The target is a protein from Candidatus Gottesmanbacteria, annotated as part of a plasmid stabilization system, and the sequence used here may be just one domain of it. Its binding site lay mostly on helices, with help from a neighboring strand and some loop residues.

The target sequence: MFRIVLRNNAKKFLQKLSRDQYLRFSTALHKLSVDPTGGDVKKLRGDLPGAYRLRVGKWRVLFIRKDDERCIDIITIEKRGDIY

The starting binder, an antibody Fv with heavy and light variable domains: VH: QVQLVQSGAEVKKPGASVKVSCKASGYTFTEYEYSWVRQAPGQGIEWMGWITDLLSRSNYAQKVQGRVTMTTDRSTSTAYMDLRSLRSDDTAVYYCARSRVVPDEGSDDYSGLDVWGQGTTVTVSS VL: DVVMTQSPLSLPVTLGQPASISCRSSQSLVNSSGTIQLNWFQQRPGQSPRRLIYKVSNRSSGVPDRFSGSGSGTDFTLKISRVEAEDVGFYYCMQSVNHPFTFGGGTKVEIK

Structure prediction before any mutation:
């Protein structure tokens, strides 16, 4: 399994969720930790190498995949349409 | 064979610390969150906090905020609760219990606390 | 925090007779998926709690069918159709809509 690391903005987002929403994200992040290409994942084409987004409902989870460390670095979770 | 086995009873003096372990077996440790509750003699159940291994996150009840640390060790499938600066009113039986946080195909049971440890008696006295 | 209120606090029962325990929540226990997150636990003397009922009326594995749960809105009931000696102990309702999970104050069931 890949290790999940949460940056501060992602931590704050997850802290405020209802239990239902928390379970939804916990499910999605668990699937990501088992298979980083699983779920609604898309590679981002920009200046940020190794960047991906995972869709969870109306939200996008922006992450860096670090295969050599077997780590998924969660940068932020934002509403769709405004994530860089 | 699903079970949670807790560490043994503890007798402590005020001001000391206690660390209770909760070892999981018979299931995938990382698919669950672990709650800690306590029950003072003759009292109801008081929720203390929870932790997930997957997200390395914990959340504590306000009454124990600042005195408690909850951790997990994935390699041993064990959850821990460390309560510091013990007071006589911390005398209680401490329980761990699990709640599924990852979907299991065909299951409708995400309501939590489906399996409990046997409890750990912590006595704080001079 | 969601307040859970149980009644009665003490329930003396005759072996073989039915028993009923009430639980009321301070707010709706319906989650965003439309399920009601009300659970019941049994604690026999000297034992850890065990879950009897989840989602109002679903029996957990290994729980005898003499235990049943019902309710809607904020009012819920646990029934034991015929009380047996092994049913002595404390019973707690609990909501799991949001953290912190909160418990009712408990109901002591004892044989009179």
């Amino acid at each position: 399994m890949f290790r999940i690391v949460l940056r501060n903005n992602a931590k704050k987002f997850l802290q405020k969720l209802s239990r239902d929403q928390y379970l939804r994200f916990s499910t999605a992040l668990h699937k990501l930790s088992v298979d980083p290409t699983g779920g609604d994942v898309k590679k981002l084409r920009g200046d940020l190498p190794g960047a991906y987004r995972l869709r969870v409902g109306k939200w996008r989870v922006l992450f860096i995949r670090k295969d050599d460390e077997r780590c998924i670095d969660i940068i932020t979770i934002e509403k769709r349409g405004d994530i860089y | 064979q699903v079970q949670l086995v807790q560490s043994g009873a503890e007798v402590k003096k005020p001001g000391a610390s206690v660390k209770v372990s909760c070892k999981a077996s018979g299931y995938t440790f990382t698919e669950y969150e672990y709650s800690w509750v306590r029950q003072a003699p003759g009292q109801g159940i008081e929720w203390m906090g929870w932790i997930t291994d997957l997200l390395s996150r914990s959340n504590y009840a306000q009454k124990v905020q600042g005195r408690v640390t909850m951790t997990t060790d994935r390699s041993t499938s064990t959850a821990y609760m460390d309560l510091r600066s013990l007071r006589s009113d911390d005398t209680a039986v401490y329980y761990c219990a699990r709640s599924r946080v990852v979907p299991d195909e065909g299951s409708d049971d995400y309501s939590g606390l489906d399996v409990w440890g046997q409890g750990t008696t912590v006595t704080v006295s001079s | 925090d969601v307040v859970m209120t149980q009644s009665p606090l003490s329930l003396p029962v005759t072996l073989g007779q039915p028993a009923s325990i009430s639980c009321r929540s301070s707010q709706s226990l319906v989650n965003s998926s439309g399920t009601i997150q009300l659970n019941w636990f049994q604690q026999r003397p000297g034992q850890s709690p065990r879950r009897l009922i989840y989602k109002v009326s679903n029996r957990s594995s290994g729980v005898p069918d003499r235990f049943s749960g019902s309710g809607s809105g904020t009012d819920f009931t646990l029934k034991i159709s015929r009380v047996e000696a092994e049913d002595v102990g404390f019973y707690y309702c609990m909501q799991s809509v949001n953290h912190p999970f909160t418990f009712g104050g408990g109901t002591k069931v004892e044989i009179k």

Residues are numbered sequentially along each chain, not by an antibody numbering scheme. Every structure and change in binding described here was computed, not measured.

At the start, heavy CDR-H2 lay against target Tyr22, CDR-H3 ran past target Leu23, Ser26 and His30, and the light chain met target Arg19 and Asp20. Each design was compared with the reference, meaning the best design up to that point, initially the starting antibody.

The first design was heavy E33G/L54P/L55I. Glu33 had only grazed target Arg19 and Tyr22, while Leu54 rested on target His30 and Leu55 on Tyr22 and Leu29. Predicted affinity was much lower, and no reliable pose emerged. Glycine and proline both alter backbone preferences and may have distorted the loops, but the three replacements could not be judged separately.

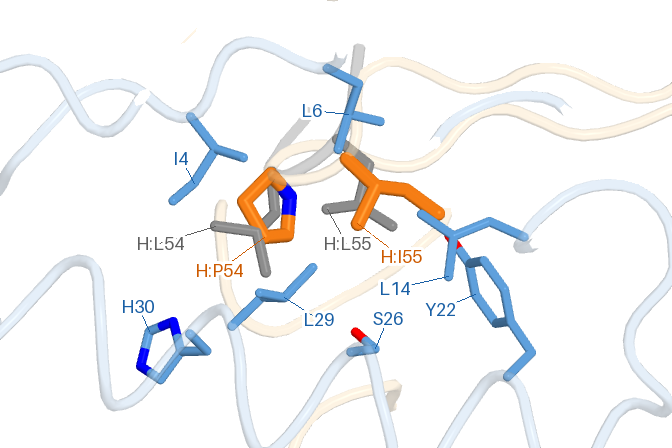
Heavy L55I and L54P, laid onto the reference pose near target Tyr22, Leu29 and His30, with old side chains gray, new ones orange and target residues blue. Each close-up shows one of several predicted models, with close polar atoms joined by dashes; only those that persist from model to model count as bonds in the text.

Heavy R57I was paired with light S96R. Arg57 had hydrogen-bonded to the backbone of target Leu14 and leaned on Gln15, and Ser96 sat at the fringe of target Arg19. Predicted affinity was essentially unchanged. Ile57 gave up the hydrogen bond and nestled against target Leu6, Leu14 and Gln15, while Arg96 put a positive charge beside Arg19. Better packing and charge repulsion may have offset each other.

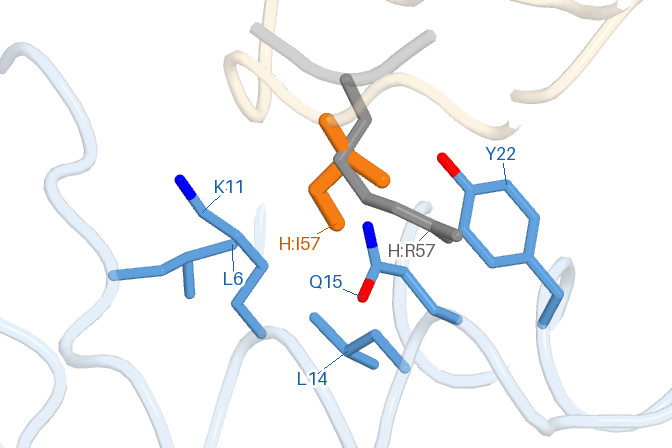
Heavy R57I with target Leu6, Lys11, Leu14, Gln15 and Tyr22.

Heavy T30I changed a threonine that only brushed target Met1 and His30. The design was expected to bind about as well as the reference. Ile30 did settle against Met1, but this peripheral hydrophobic contact apparently added little.

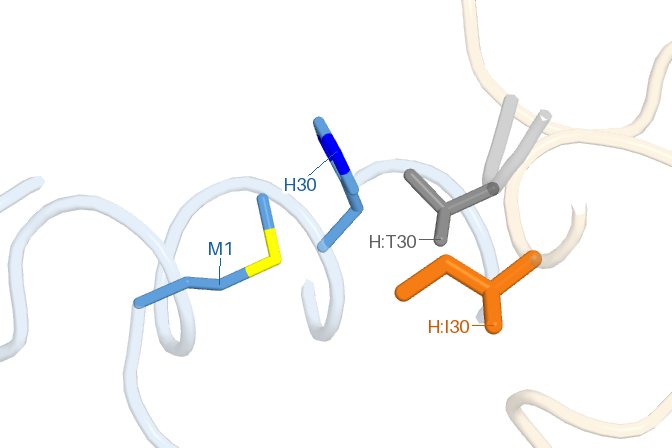
Heavy T30I beside target Met1 and His30.

Heavy V101P and light S32L altered two hydrogen-bonding positions. Val101 had touched target Leu23 and bonded through its backbone to Ser26, and Ser32 had bonded to target Asp20. The pair was expected to reduce affinity sharply, and the complex could not be modelled with confidence. Proline has no backbone NH and leucine has no hydroxyl, so either could have broken a polar anchor.

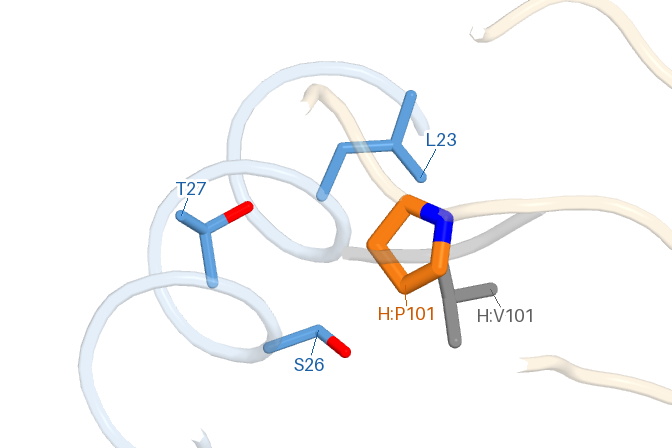
Heavy V101P near target Leu23, Ser26 and Thr27.

In heavy T30R/V102I/G112Y, Val102 was the only original residue with a firm contact, against target His30. Thr30 was marginal, and Gly112 just reached target Arg19. This design was expected to be a weaker binder and had no dependable pose. All three side chains grew, so crowding was plausible, though no contacts were available to confirm it.

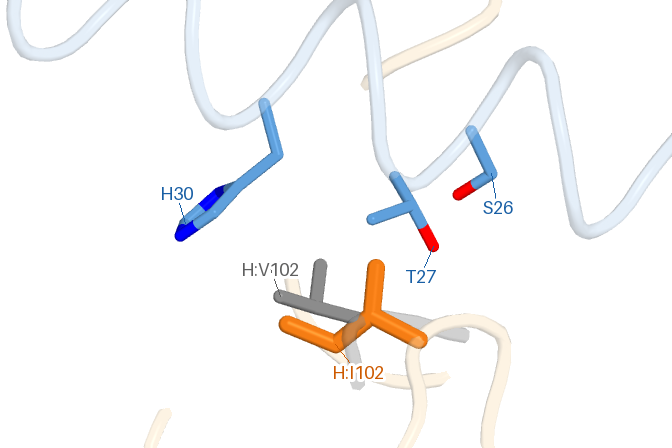
Heavy V102I near target Ser26, Thr27 and His30.

Heavy Y110R and light H99R both lay near target Arg19, which Tyr110 had held through a backbone hydrogen bond and His99 had scarcely touched. Predicted affinity was far lower, with no trustworthy pose. Two added positive charges near a target arginine would be likely to repel it.

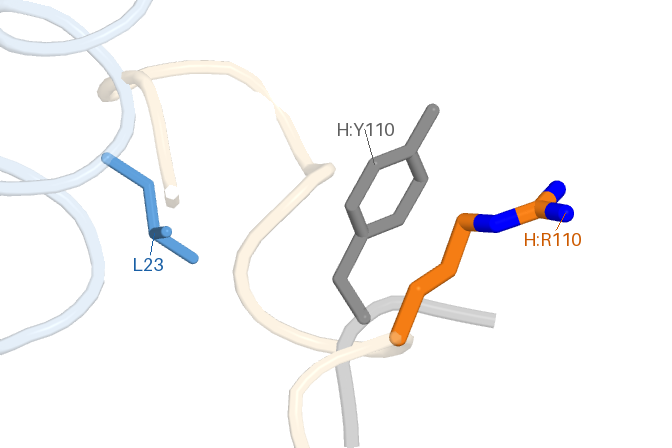
Heavy Y110R, laid onto the reference pose beside target Leu23.

Heavy L55A was combined with light S96A/F101S. Leu55 had packed against target Tyr22 and Leu29 and Phe101 against target Arg19, which Ser96 only skimmed. The result was expected to be a much weaker binder, and its placement was uncertain. Shrinking the leucine and phenylalanine probably removed nonpolar surface from two parts of the interface at once.

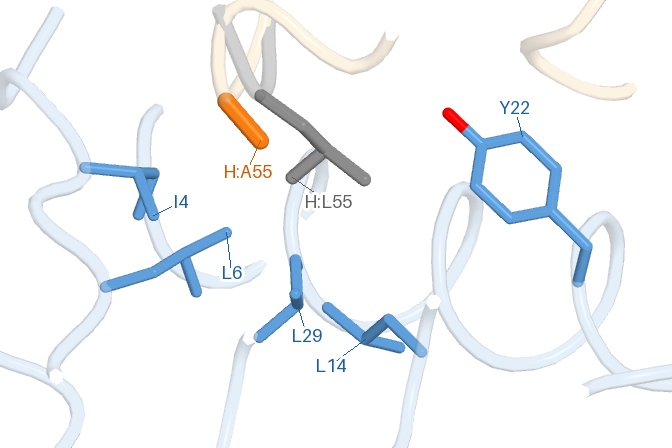
Heavy L55A, laid onto the reference pose among target Ile4, Leu6, Leu14, Tyr22 and Leu29.

Light N98F replaced an asparagine that hydrogen-bonded to the backbone of target Arg19. Predicted affinity stayed about level. The ring lay against target Ser18, while heavy Arg100 gained a backbone bond to Arg19 and heavy Tyr110 reached target Leu23. These contacts may have made up for the lost bond.

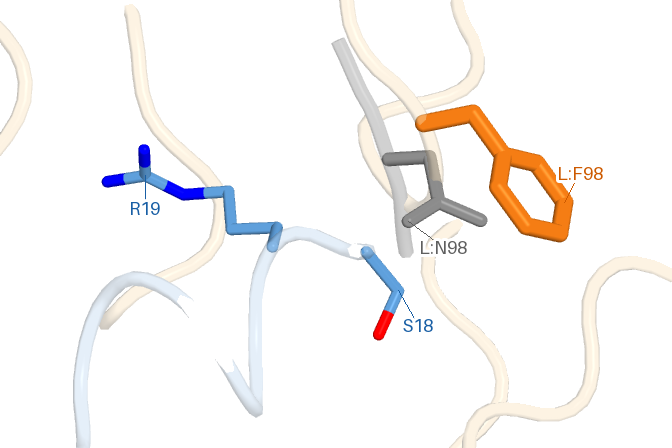
Light N98F with target Ser18 and Arg19.

Heavy R57E reversed the charge of the residue that had contacted target Gln15 and the Leu14 backbone. It was expected to enhance affinity greatly, and this design became the reference. Glu57 lay against target Leu6 and hydrogen-bonded to Tyr22, and heavy Tyr110 picked up target Leu23. A carboxylate is a good acceptor for a tyrosine hydroxyl, something the earlier isoleucine could not offer. It may also have suited the neighborhood of target Lys11 better than arginine did, although no salt bridge appeared.

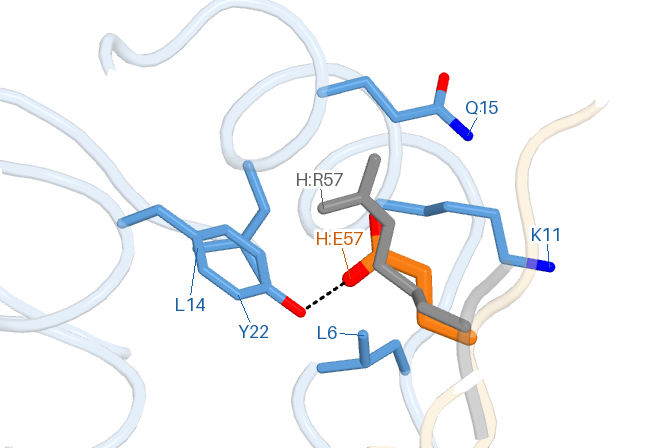
Heavy R57E among target Leu6, Lys11, Leu14, Gln15 and Tyr22.

Heavy E33W changed a glutamate that, in the new reference, formed a salt bridge with target Arg19. Predicted affinity was much lower, and no convincing pose was found. Tryptophan removed the countercharge and added considerable bulk, either of which could explain the loss.

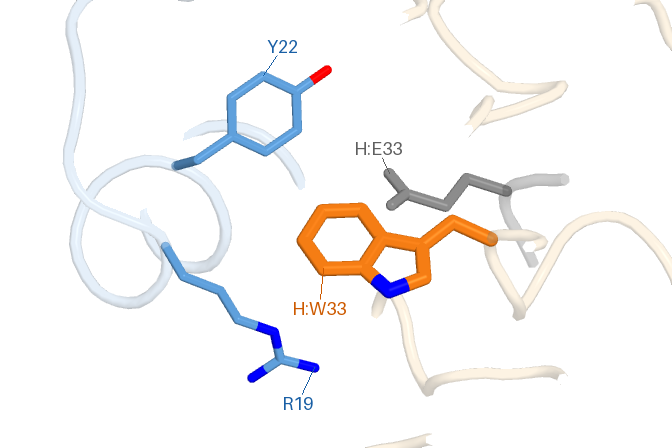
Heavy E33W beside target Arg19 and Tyr22.

Heavy L54I/V101I made two conservative replacements. Leu54 had rested on target His30, and Val101 on Leu23 with its backbone bonded to Ser26. The design was expected to be a weaker binder. Those contacts all survived and a few were added, though heavy Tyr110 let go of Leu23. The contacts offered no clear explanation.

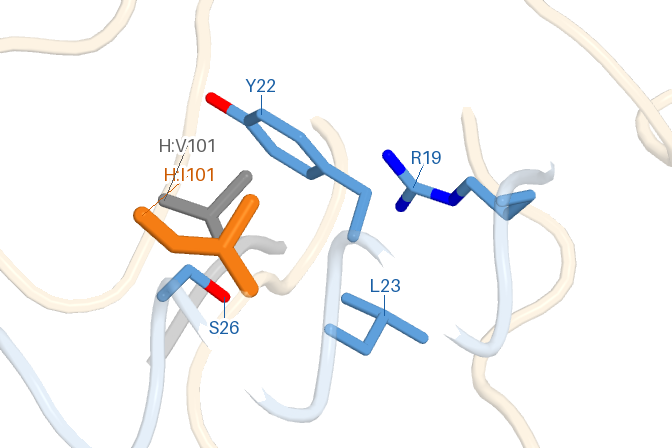
Heavy V101I with target Arg19, Tyr22, Leu23 and Ser26.

Heavy L55N came with light N98Q/H99Q. Leu55 had been tucked against target Tyr22, Ser26 and Leu29, whereas both light residues sat loosely near target Arg19. Together they were expected to reduce affinity severely, leaving no credible pose. A polar amide probably suited the leucine's largely hydrophobic surroundings poorly, though the light replacements may have contributed.

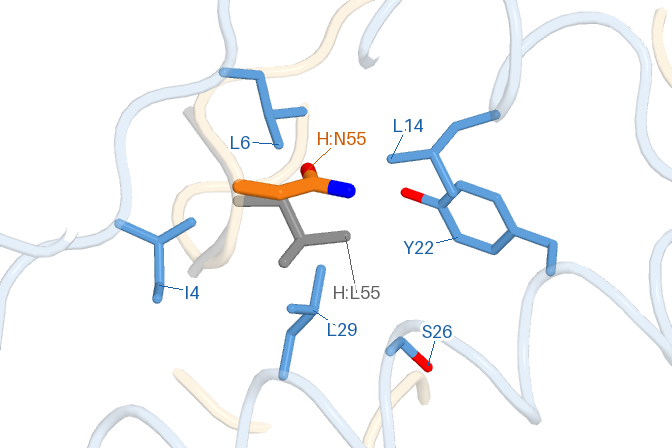
Heavy L55N, laid onto the reference pose near target Ile4, Tyr22, Ser26 and Leu29.

Heavy T30I/E57Q/V101L touched all three heavy loops. Thr30 had no lasting contact, Glu57 met target Leu6 and Tyr22, and Val101 met Leu23 and Ser26. Predicted affinity was higher, and all three were carried into a new reference. Ile30 reached target Met1. Gln57 kept the bond to Tyr22, added one to the Lys11 backbone and lay against Leu14 and Tyr22. Leu101 packed against Tyr22 and Ser26 while keeping its backbone bond. Since T30I alone had been neutral earlier, closer packing around Tyr22 was the likelier cause, but neither of the other replacements was isolated.

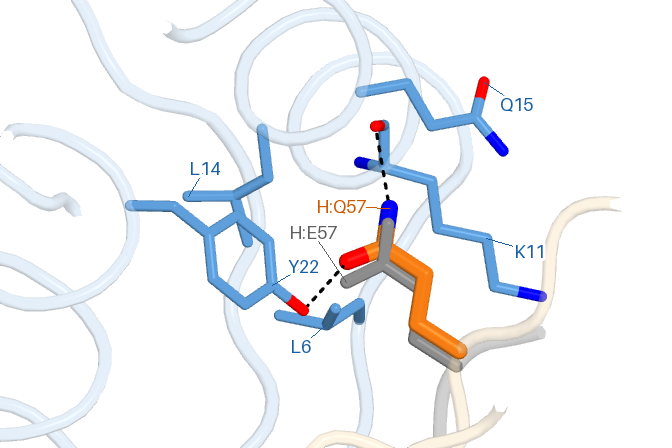
Heavy E57Q among target Leu6, Lys11, Leu14, Gln15 and Tyr22.

Heavy I30Q/W50M replaced the isoleucine on target Met1 and the tryptophan on Tyr22. The combination was expected to reduce affinity. Gln30 made no stable contact, and although Met50 still touched Tyr22, the bonds from heavy Gln57 to Tyr22 and heavy Leu101 to Ser26 disappeared. The broad, rigid indole may have supported this arrangement better than a flexible methionine.

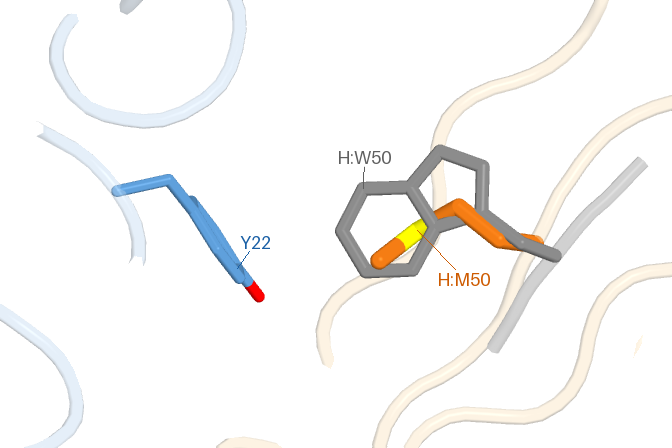
Heavy W50M next to target Tyr22.

In heavy I30L/S99Y/L101F, the original residues had contacted target Met1, the edge of Arg19, and Tyr22 and Ser26, respectively. Predicted affinity was lower. Leu30 kept Met1, and Tyr99 pressed against Arg19 and Leu23. Phe101 left Tyr22 for His30, and its backbone bond moved from Ser26 to Thr27. Heavy Arg100, heavy Tyr110 and light Val97 all lost backbone bonds to Arg19, suggesting that the new rings displaced CDR-H3 at a cost their packing did not repay.

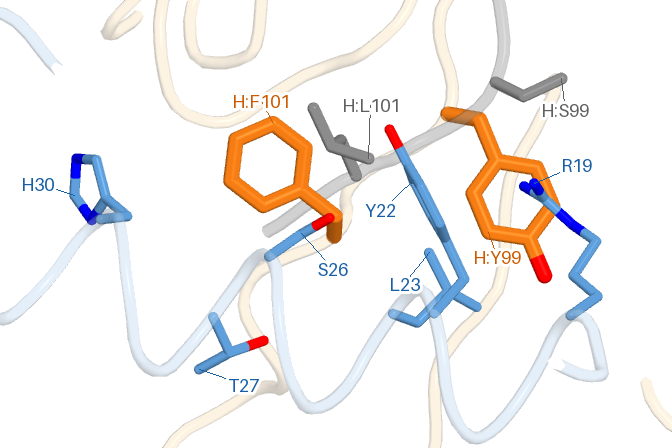
Heavy L101F and S99Y with target Arg19, Tyr22, Leu23, Ser26, Thr27 and His30.

Heavy T52E/S111T changed two residues that by now made only glancing contact, Thr52 with target Tyr22 and Ser111 with Arg19. This design was expected to be a stronger binder and took over as the reference. Glu52 hydrogen-bonded to Tyr22, while heavy Gln57 released its bonds to Tyr22 and Lys11. Thr111 bonded to Arg19 through its backbone, and light Asn98 regained its bond to the Arg19 backbone. A charged acceptor for the tyrosine and a firmer hold on the arginine could each have helped.

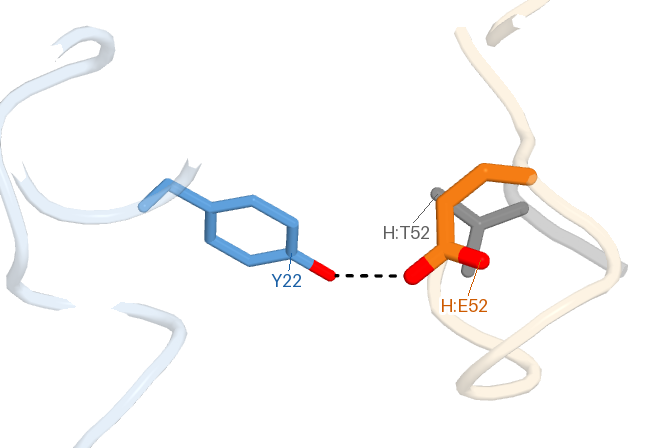
Heavy T52E next to target Tyr22.

Heavy L54I/Y110P was joined by light S96Y. Leu54 had covered target Ser26 and His30, Tyr110 had a backbone bond to target Arg19, and Ser96 was barely within reach of that arginine. The set was expected to reduce affinity. Ile54 kept only His30, Pro110 made no persistent contact, and Tyr96 remained marginal. Heavy Thr111 also lost its bond to Arg19, so proline may have disturbed this stretch of backbone. Both designs containing L54I had lower predicted affinity, but neither tested it alone.

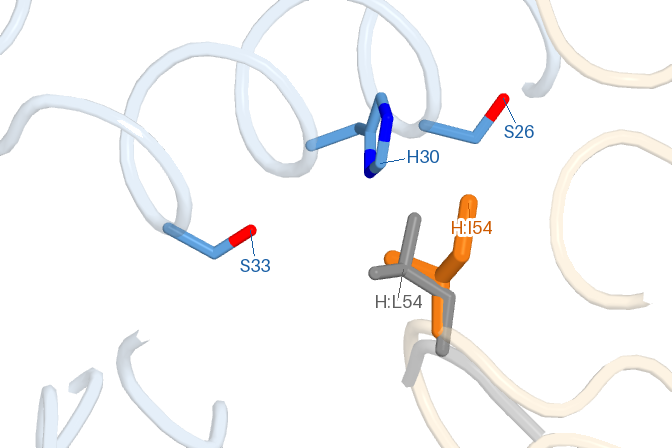
Heavy L54I near target Ser26, His30 and Ser33.

Heavy R100I and light S96D both bordered target Arg19, Arg100 through a backbone bond and Ser96 only faintly. Predicted affinity hardly moved, and the reference stayed. Ile100 preserved the backbone bond, and Asp96 formed a salt bridge with Arg19. Heavy Glu105 gained another with target Lys31, but heavy Glu33 and Thr111 lost their hold on Arg19. The arginine seemed to have simply exchanged partners.

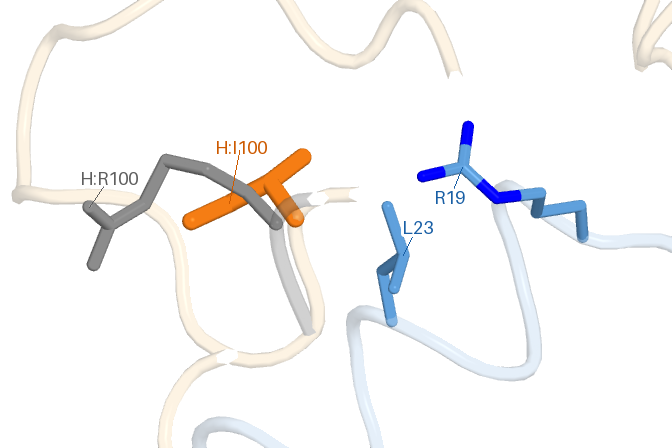
Heavy R100I with target Arg19 and Leu23.

The best design overall therefore carried heavy T30I/T52E/R57Q/V101L/S111T with the light chain unchanged. It had a confidently modelled interface and was expected to be a much stronger binder than the starting antibody.

Its sequence: VH: QVQLVQSGAEVKKPGASVKVSCKASGYTFIEYEYSWVRQAPGQGIEWMGWIEDLLSQSNYAQKVQGRVTMTTDRSTSTAYMDLRSLRSDDTAVYYCARSRLVPDEGSDDYTGLDVWGQGTTVTVSS VL: DVVMTQSPLSLPVTLGQPASISCRSSQSLVNSSGTIQLNWFQQRPGQSPRRLIYKVSNRSSGVPDRFSGSGSGTDFTLKISRVEAEDVGFYYCMQSVNHPFTFGGGTKVEIK

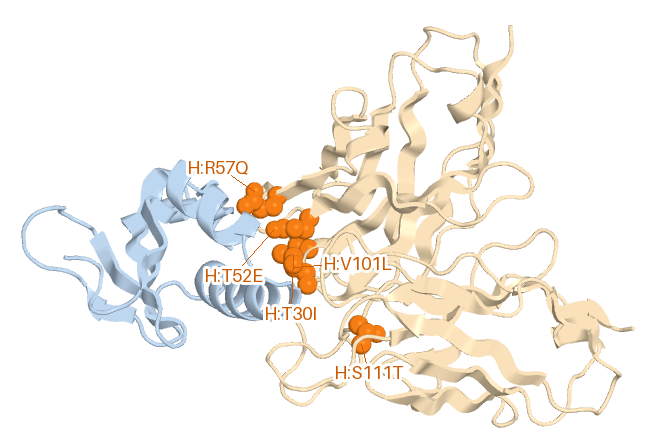
The whole final complex, with the target pale blue, the binder pale orange and the side chains that differ from the start as orange spheres.

The predictions favored a binder organized around target Tyr22 and Arg19. Tyr22 was best served by a hydrogen-bond acceptor, such as glutamate at heavy 57 or 52, and by packing from heavy Trp50, Leu55 and Leu101. Heavy 57 did well with glutamate or glutamine, and R57E was the only lone replacement to raise predicted affinity. Leucines at heavy 54 and 55 covered the surface formed by target Ile4, Ser26, Leu29 and His30, and every design that changed either fared worse, always alongside other replacements.

Around Arg19, the predictions favored an acidic partner such as heavy Glu33, packing from light Phe101, and backbone hydrogen bonds from heavy 100, 110 and 111. Light Ser32 supplied a small polar partner for target Asp20. Extra contacts from heavy 30 or light 98 made little difference alone. The changes to avoid, mostly inferred from combined replacements, were clustered positive charge or bulky new rings around Arg19, proline in the contacting loops, and small or polar side chains at heavy 55.